# Editing a minibinder against D-aminoacyl-tRNA deacylase

The target, D-aminoacyl-tRNA deacylase from an unclassified Lactobacillus: MKVVLTTVKEAAVTVDEKLINQIGRGFLLLIGAEEGDTENDVLKLVEKISKLRVFPDQDDKINLSLKDIKGEVLAVSQFTLAADIKKGNRPSFVSAMSYDNALILYNFFLKKLNDLGIKTLPGEYGAHMEVSSINDGPFTLILQSHNGVLK

The starting 69-residue binder: SDAVVIERRDGLLVLRLEGRIIYRQTITIHRDGTLDVTITRLDRPEPRTRRLPDPTADALLEFQAAVLR

This is the structural model for those sequences.
């Protein structure tokens, strides 16, 4: 499972010019399920994300976690992050099965973040989405777990 | 540039911005899963747009770095 994490001042998801969800300061996550991913991969990534110290403190030192800033998460599923290498020219039942499995893991990911007390909002799975953000960089990270092990 | 660093740290691919670079990002996610990404630095007038290839994760990070340098 691969996640692109970006530090944001704000982020929003719009579908057909309608606002679906928005957050303030926190993370924008793009979540890509890979073939063979399990709930253990989700748990490893959720734990890592919850503990990352990637926000500046009052002295501009990178020292604060998402919880320290009471940050929020906008989590968007992006299945081509990891899986499209198998699906490019073959619209088949294999694609549909990967789609359904990816949705299950995506929903589990959001649930586990919310269980930790991190306000986490979804995009609209499978829709044409516009995801807007104001990124206050210090970071964009690529996180990966495979067979229940962080890479 | 010193302001934009791509590094591998503890098994993570990391884009790190030195200083406070603020930028707008719009990701259009199409139904087929392809991405169009538009990035505008707030200190520069012109947006930059790219359709990301596969694998899209590294391509997004590299595009962010390219625009912000």
């Amino acid at each position: 499972m691969k996640v692109v994490l970006t530090t944001v001042k704000e982020a929003a998801v719009t579908v057909d010019e309608k606002l679906i969800n928005q957050i303030g300061r926190g993370f924008l996550l793009l979540i890509g399920a890979e073939e063979g991913d399990t709930e253990n991969d989700v748990l490893k990534l959720v734990e890592k994300i919850s503990k990352l110290r990637v926000f500046p403190d009052q002295d501009d030192k990178i020292n604060l976690s998402l919880k320290d800033i009471k940050g929020e998460v906008l989590a968007v599923s992006q299945f081509t992050l990891a899986a499209d290498i198998k699906k490019g020219n073959r619209p088949s039942f294999v694609s549909a099965m990967s789609y359904d499995n990816a949705l299950i893991l995506y929903n589990f990911f959001l649930k586990k973040l919310n269980d930790l007390g991190i306000k986490t909002l979804p995009g609209e799975y499978g829709a044409h989405m516009e995801v807007s953000s104001i990124n206050d960089g210090p970071f964009t990270l690529i996180l990966q777990s495979h067979n229940g092990v962080l890479k | 540039s010193d302001a934009v660093v791509i590094e591998r740290r503890d098994g993570l691919l990391v884009l790190r911005l030195e200083g406070r670079i603020i930028y707008r990002q719009t990701i259009t996610i199409h139904r087929d899963g392809t991405l169009d990404v538009t990035i505008t630095r707030l200190d520069r007038p012109e947006p930059r747009t790219r359709r990301l290839p596969d694998p899209t994760a590294d391509a997004l990070l590299e595009f962010q770095a390219a625009v912000l340098r």

The binder's second strand pairs with target residues Pro138 to Ile142, its third strand pairs with Met129 to Asn135, and its helix rests against Lys2, Thr140 and Ile142. All structures and binding effects here are model predictions, not experimental findings.

Each mutant is built on the reference, the best design so far. Edited residues are the binder's; their contact partners are the target's.

## Leu12Met + Asp54Glu + Asp58Glu

Problem: Strand residue Leu12 contacts Leu143, loop residue Asp54 lies near like-charged Asp84, and helical Asp58 grazes Ile142. Would these edits help or hurt predicted binding?

Solution: Help; this mutant becomes the reference. Met12 adds Lys48, Glu54 avoids Asp84, and Glu58 meets Ile142 and forms a salt bridge with Lys2. Longer reach and less repulsion may both contribute.

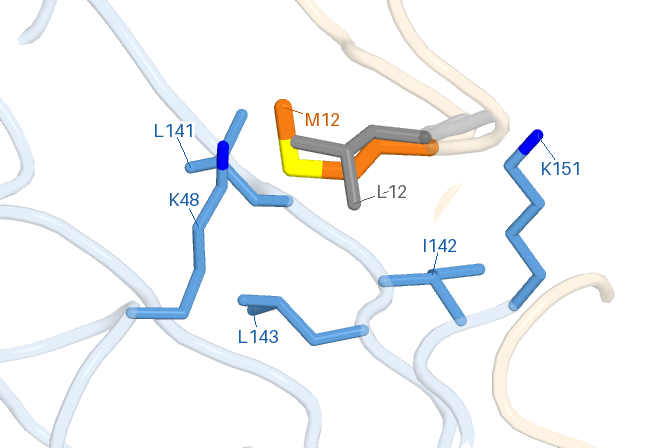
Leu12Met near Lys48 and Leu143, with the old side chain gray, the new one orange and target residues blue. In every panel, a dashed line is a polar contact in that particular model; the text counts only contacts that most of the models share.

## Glu58Asp + Leu60Ile + Leu61Tyr

Problem: In the helix, Glu58 bridges to Lys2, Leu60 grazes Val4 and Leu30, and Leu61 contacts Thr140 and Ile142. Is this a modelled gain or loss?

Solution: A large loss; the reference stays. Asp58 drops the bridge, probably being too short, Ile60 grazes only Leu30, and Tyr61 loses Thr140.

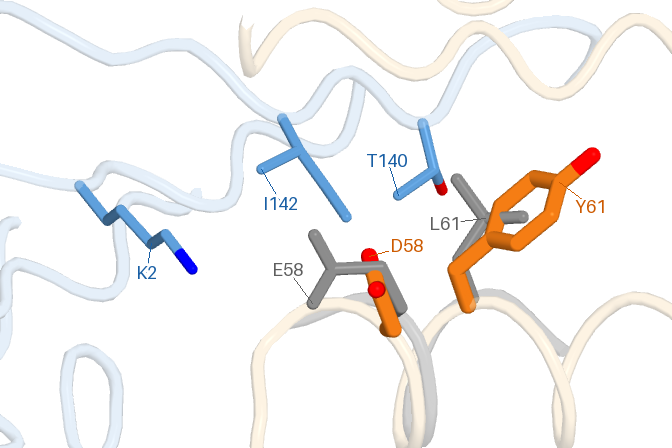
Leu61Tyr and Glu58Asp with Lys2, Thr140 and Ile142.

## Arg20Trp + Ile29Thr + Leu60Glu

Problem: Loop residue Arg20 bridges to Asp136, strand residue Ile29 contacts Gln78 and Met129, and Leu60 grazes Val4 and Leu30. Is the mutant predicted to stick better?

Solution: No, much worse, so it is discarded. Trp20 trades the bridge for Pro56, and Thr29 gains backbone-directed hydrogen bonds but loses Gln78. Glu60 brings charge near hydrophobic residues, plausibly a costly mismatch.

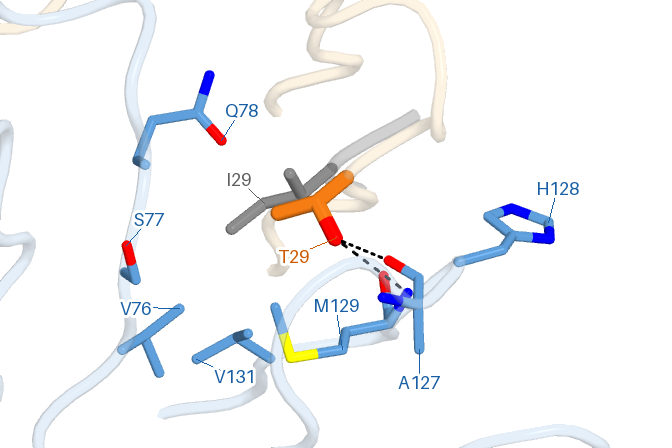
Ile29Thr among Gln78, Ala127 and Met129.

## Leu17Met + Arg31Trp + Leu35Tyr

Problem: Strand residues Leu17 and Leu35 contact Pro138 and Gln78, respectively; loop residue Arg31 hydrogen-bonds to Gly126's backbone. Would the edits help or hurt in the model?

Solution: Hurt; the reference holds. Met17 adds Gly137, but Trp31 loses the hydrogen bond and Tyr35 only brushes Gln78. The aromatic rings may fit poorly here.

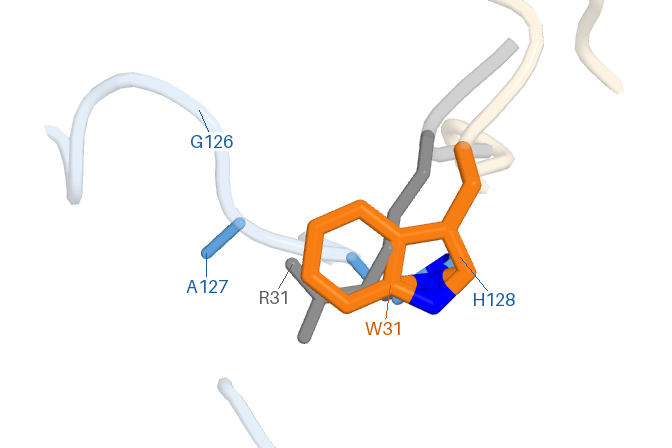
Arg31Trp beside Gly126, Ala127 and His128.

## Arg20Met + Leu61Val

Problem: Arg20 bridges to Asp136, while Leu61 spans Thr140 and Ile142. Is a gain or loss expected?

Solution: Neither, and the reference stays. Met20 has no lasting partner and Val61 keeps only Ile142, suggesting that the lost contacts are dispensable or offset elsewhere.

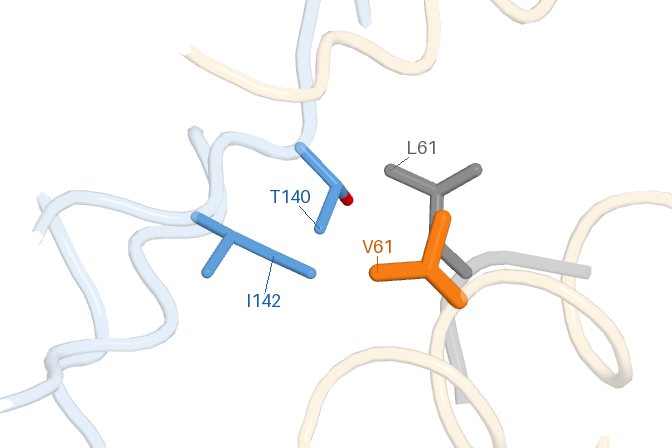
Leu61Val beside Thr140 and Ile142.

## Tyr23Trp + Pro55Leu

Problem: Strand residue Tyr23 hydrogen-bonds to Asn135; loop residue Pro55 skims Gln78 and Ala82. Does predicted binding improve?

Solution: No, it stays roughly level, as does the choice of reference. Trp23 keeps Asn135 and adds Thr6, and Leu55 settles against Gln78. The extra packing apparently offers little net benefit.

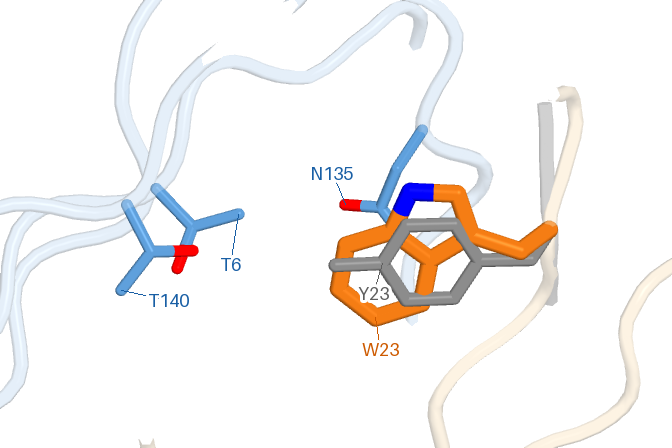
Tyr23Trp near Thr6 and Asn135.

## Val5Thr + Leu17Ser + Gly19Glu

Problem: First-strand Val5 and loop residue Gly19 lack steady partners; Leu17 contacts Pro138. Would these edits help or hurt computed binding?

Solution: Help, giving a new reference. Ser17 keeps only its backbone bond to Pro138, while Thr5 and Glu19 remain unpartnered. Binder Arg20 and Ile22 gain some packing, but the contacts offer no clear explanation.

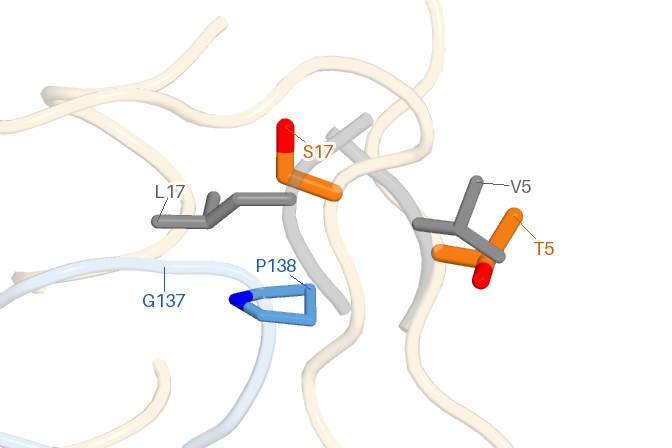
Leu17Ser and Val5Thr, with Gly137 and Pro138.

## Ile22Pro + Gln25Glu + Glu54Asn

Problem: Loop residue Ile22 contacts Lys9 and Asp136, strand residue Gln25 hydrogen-bonds to Asn135, and Glu54 has no steady partner. Is this a predicted gain or loss?

Solution: Neither; the reference stands. Pro22 loses Lys9, Glu25 loses Asn135, and Asn54 stays free. A new bridge from binder Arg20 to target Asp60 may compensate.

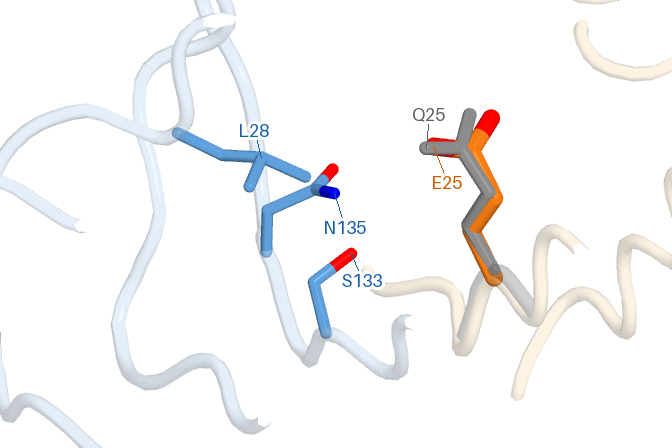
Gln25Glu near Ser133 and Asn135.

## Leu15His + Ile21Asn + Gln25Met

Problem: Strand residue Leu15, loop residue Ile21 and Gln25 make backbone bonds to Thr140, Gly137 and Ser133, respectively. Is the mutant expected to stick better?

Solution: No, worse, so it is dropped. Those bonds survive, but Met25 cannot hydrogen-bond to Asn135, and binder Gln64 loses its bond to Thr140. Replacing two hydrophobic side chains might also unsettle the binder.

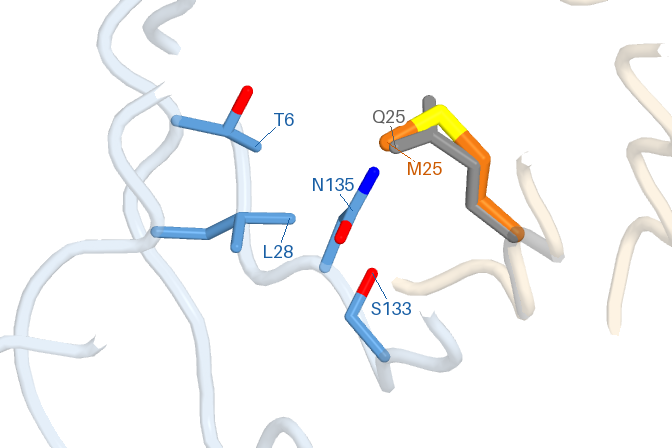
Gln25Met near Ser133 and Asn135.

## Tyr23Trp + Arg24Lys + Glu58Gln

Problem: Tyr23 bonds to Asn135, its strand neighbour Arg24 grazes Ser133 and Ile134, and Glu58 bridges to Lys2. Would the edits help or hurt modelled binding?

Solution: Hurt; the reference stays. Trp23 adds Thr6 but loses a hydrogen bond, Lys24 changes little, and neutral Gln58 forfeits the bridge. Since tryptophan was tolerated earlier, the lost charge is the likelier cause.

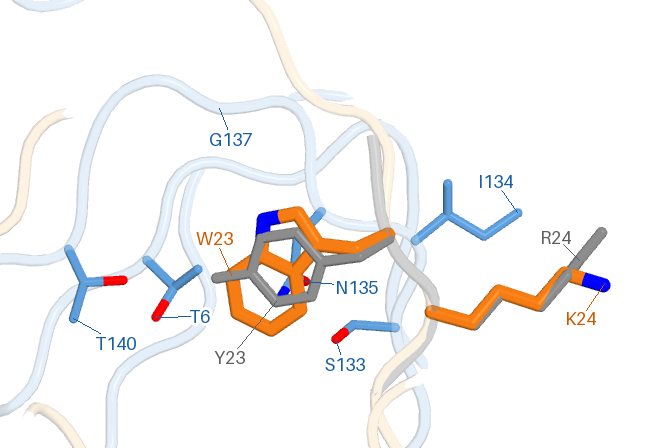
Tyr23Trp and Arg24Lys with Thr6, Ser133, Ile134 and Asn135.

## Met12Leu + Glu54Val + Glu58Asp

Problem: Met12 contacts Lys48, Leu52 and Leu143, Glu54 is free, and Glu58 engages Lys2 and Ile142. Is a gain or loss predicted?

Solution: A loss, not carried forward. Val54 finds Pro91, but Leu12 retains only Leu143 and Asp58 misses Lys2. Reach seems to matter.

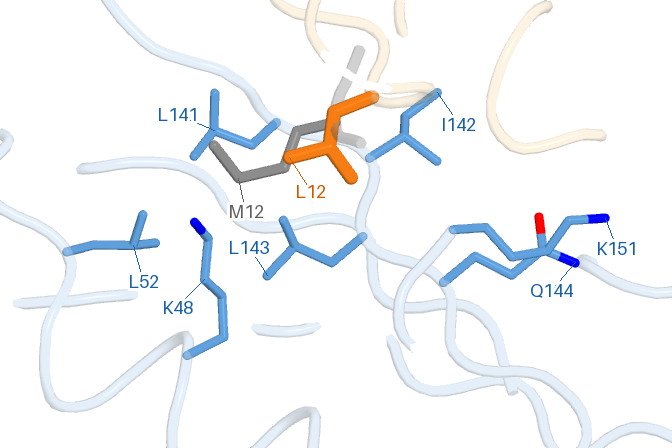
Met12Leu among Lys48, Leu52 and Leu143.

## Leu13Tyr + Ile29Val + Ala57Glu

Problem: Strand residue Leu13 and helical Ala57 contact Ile142; Ile29 contacts Met129 and Val131. Does the model expect tighter binding?

Solution: No, weaker; the reference holds. Tyr13 keeps Ile142 and Glu57 bridges to Lys2, but Val29 loses Val131. Thinner hydrophobic packing or crowding around Ile142 could be responsible.

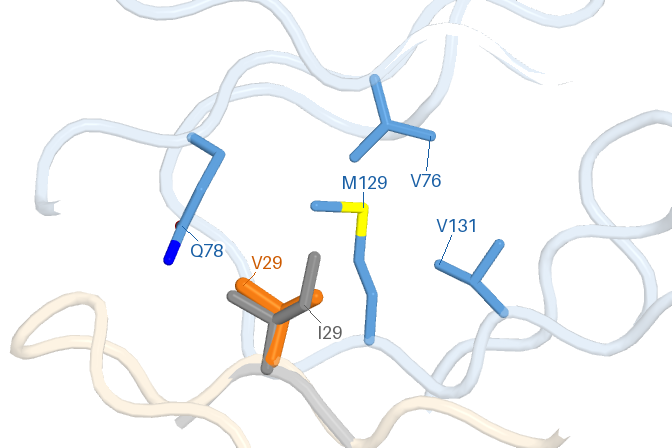
Ile29Val near Met129 and Val131.

## Ser17Asn + Leu61Met

Problem: Ser17 holds Pro138 only through its backbone; Leu61 contacts Thr140 and Ile142. Would this pair help or hurt predicted binding?

Solution: Help, and it becomes the reference. Asn17 packs against Pro138, flexible Met61 adds Leu141, and binder Arg20 switches from Asp136 to target Asp60. Fuller coverage of the target strand probably contributes.

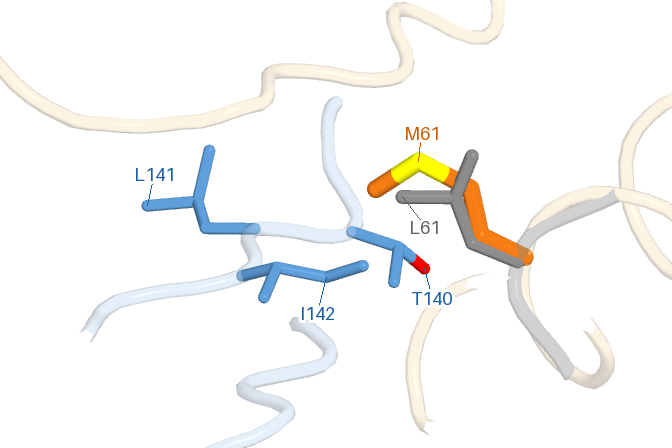
Leu61Met against Thr140, Leu141 and Ile142.

## Leu13Glu + Arg16Thr + Arg20Tyr

Problem: Leu13 contacts Ile142, strand residue Arg16 contacts Phe139, and Arg20 engages Pro56 and Asp60. Is this a computed gain or loss?

Solution: Neither; the reference remains. Glu13 and Thr16 keep their partners, while Tyr20 moves to Pro138. A salt bridge from position 20 again looks optional.

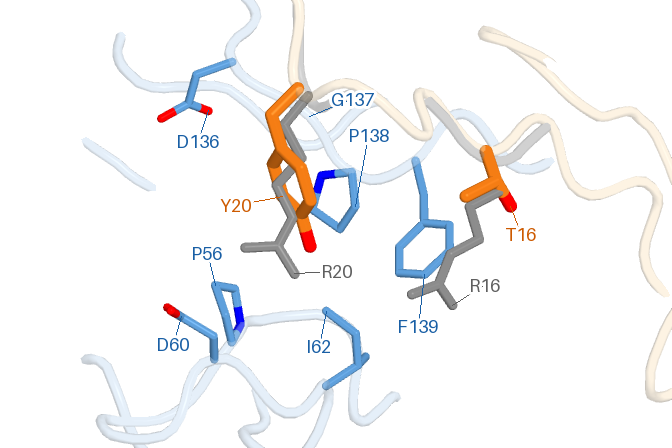
Arg20Tyr and Arg16Thr with Pro56, Asp60, Pro138 and Phe139.

## Gly11Tyr + Val14Leu + Leu60Phe

Problem: Loop residue Gly11 skims Lys151, strand residue Val14 contacts Phe139 and Leu141, and Leu60 grazes Val4 and Leu30. Is the mutant predicted to stick better?

Solution: No, far worse, so it is set aside. The binder shifts: Tyr11 brushes Ser133, Leu14 brushes Ile134, and Phe60 has no steady partner. The added bulk probably cannot fit the original pose.

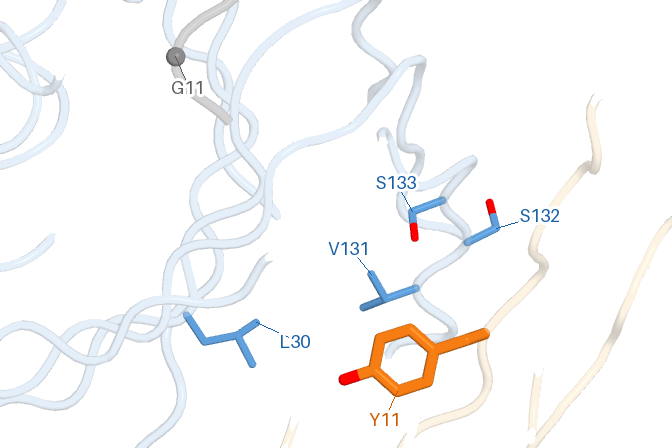
Gly11Tyr near Val131 and Ser133, with the old binder laid onto the new pose.

## Met12Leu + Asn17Leu

Problem: Met12 spans Lys48, Leu52 and Leu143; Asn17 contacts Pro138. Would these edits help or hurt in the model?

Solution: Hurt greatly; the reference stays. Leu12 again keeps only Leu143, a likely cost. Leu17 retains Pro138, though contacts in the adjoining binder loop rearrange.

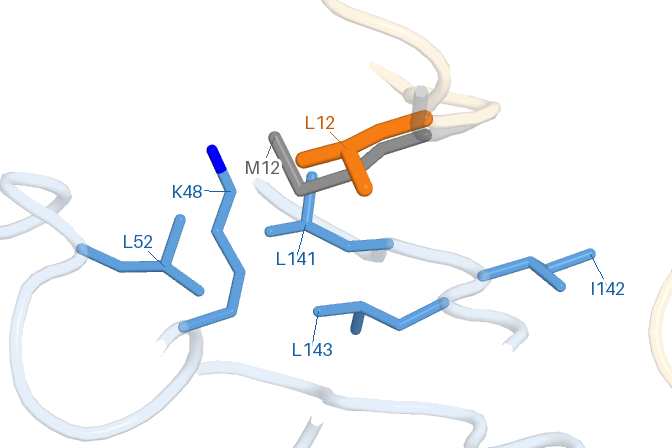
Met12Leu beside Lys48, Leu52 and Leu143.

## Arg24Glu + Ala57Leu + Gln64Phe

Problem: Arg24 grazes Ser133 and Ile134, Ala57 contacts Lys2 and Ile142, and helical Gln64 hydrogen-bonds to Thr140. Is a gain or loss expected?

Solution: A loss; the reference stands. Glu24 changes little, Leu57 adds Gln144, and Phe64 cannot make the hydrogen bond. Binder Glu58 loses Lys2 and Ile142, perhaps crowded by Leu57.

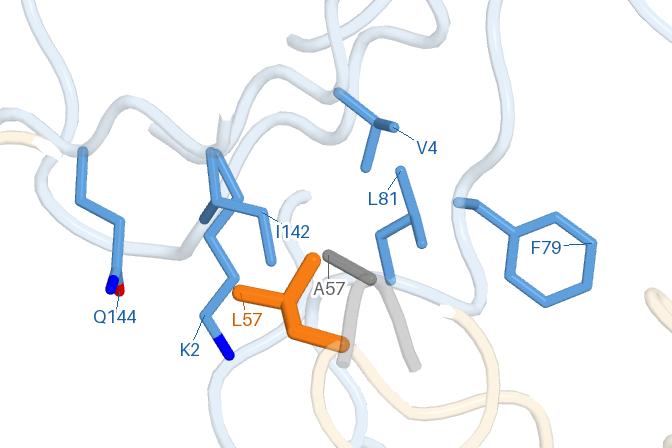
Ala57Leu near Lys2, Ile142 and Gln144.

## The resulting design

The best design carries Val5Thr + Leu12Met + Leu17Asn + Gly19Glu + Asp54Glu + Asp58Glu + Leu61Met and is predicted to bind far better than the start.

Its sequence: SDAVTIERRDGMLVLRNEERIIYRQTITIHRDGTLDVTITRLDRPEPRTRRLPEPTAEALMEFQAAVLR

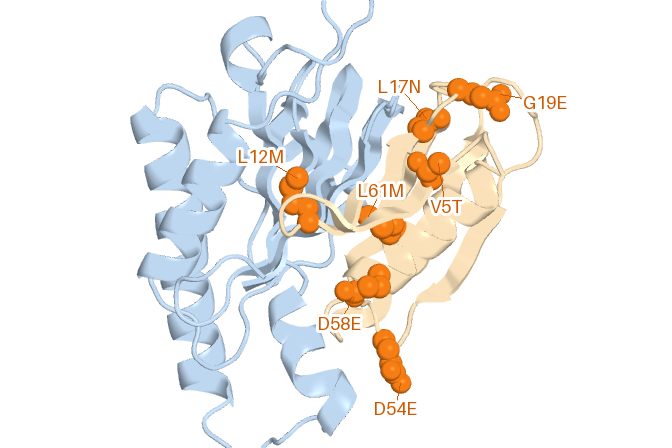
The final complex, target pale blue and binder pale orange, with side chains that differ from the start as orange spheres.

## What this target wants

The predictions favor two binder strands paired backbone to backbone with the target, supported by side chains with enough reach: Met12 toward Lys48, Leu52 and Leu143, Glu58 toward Lys2, and Met61 across Thr140 to Ile142. They also favor hydrophobic Val14 and Ile29, polar Asn17, and hydrogen-bonding Arg31 and Gln64. Binder position 20 appears more forgiving.

Because edits come in groups, individual credit remains uncertain. The predictions nevertheless argue against leucine at binder position 12, a shorter or neutral residue at 58, a smaller one at 29, extra bulk at 11, 14 or 57, and replacing Leu60.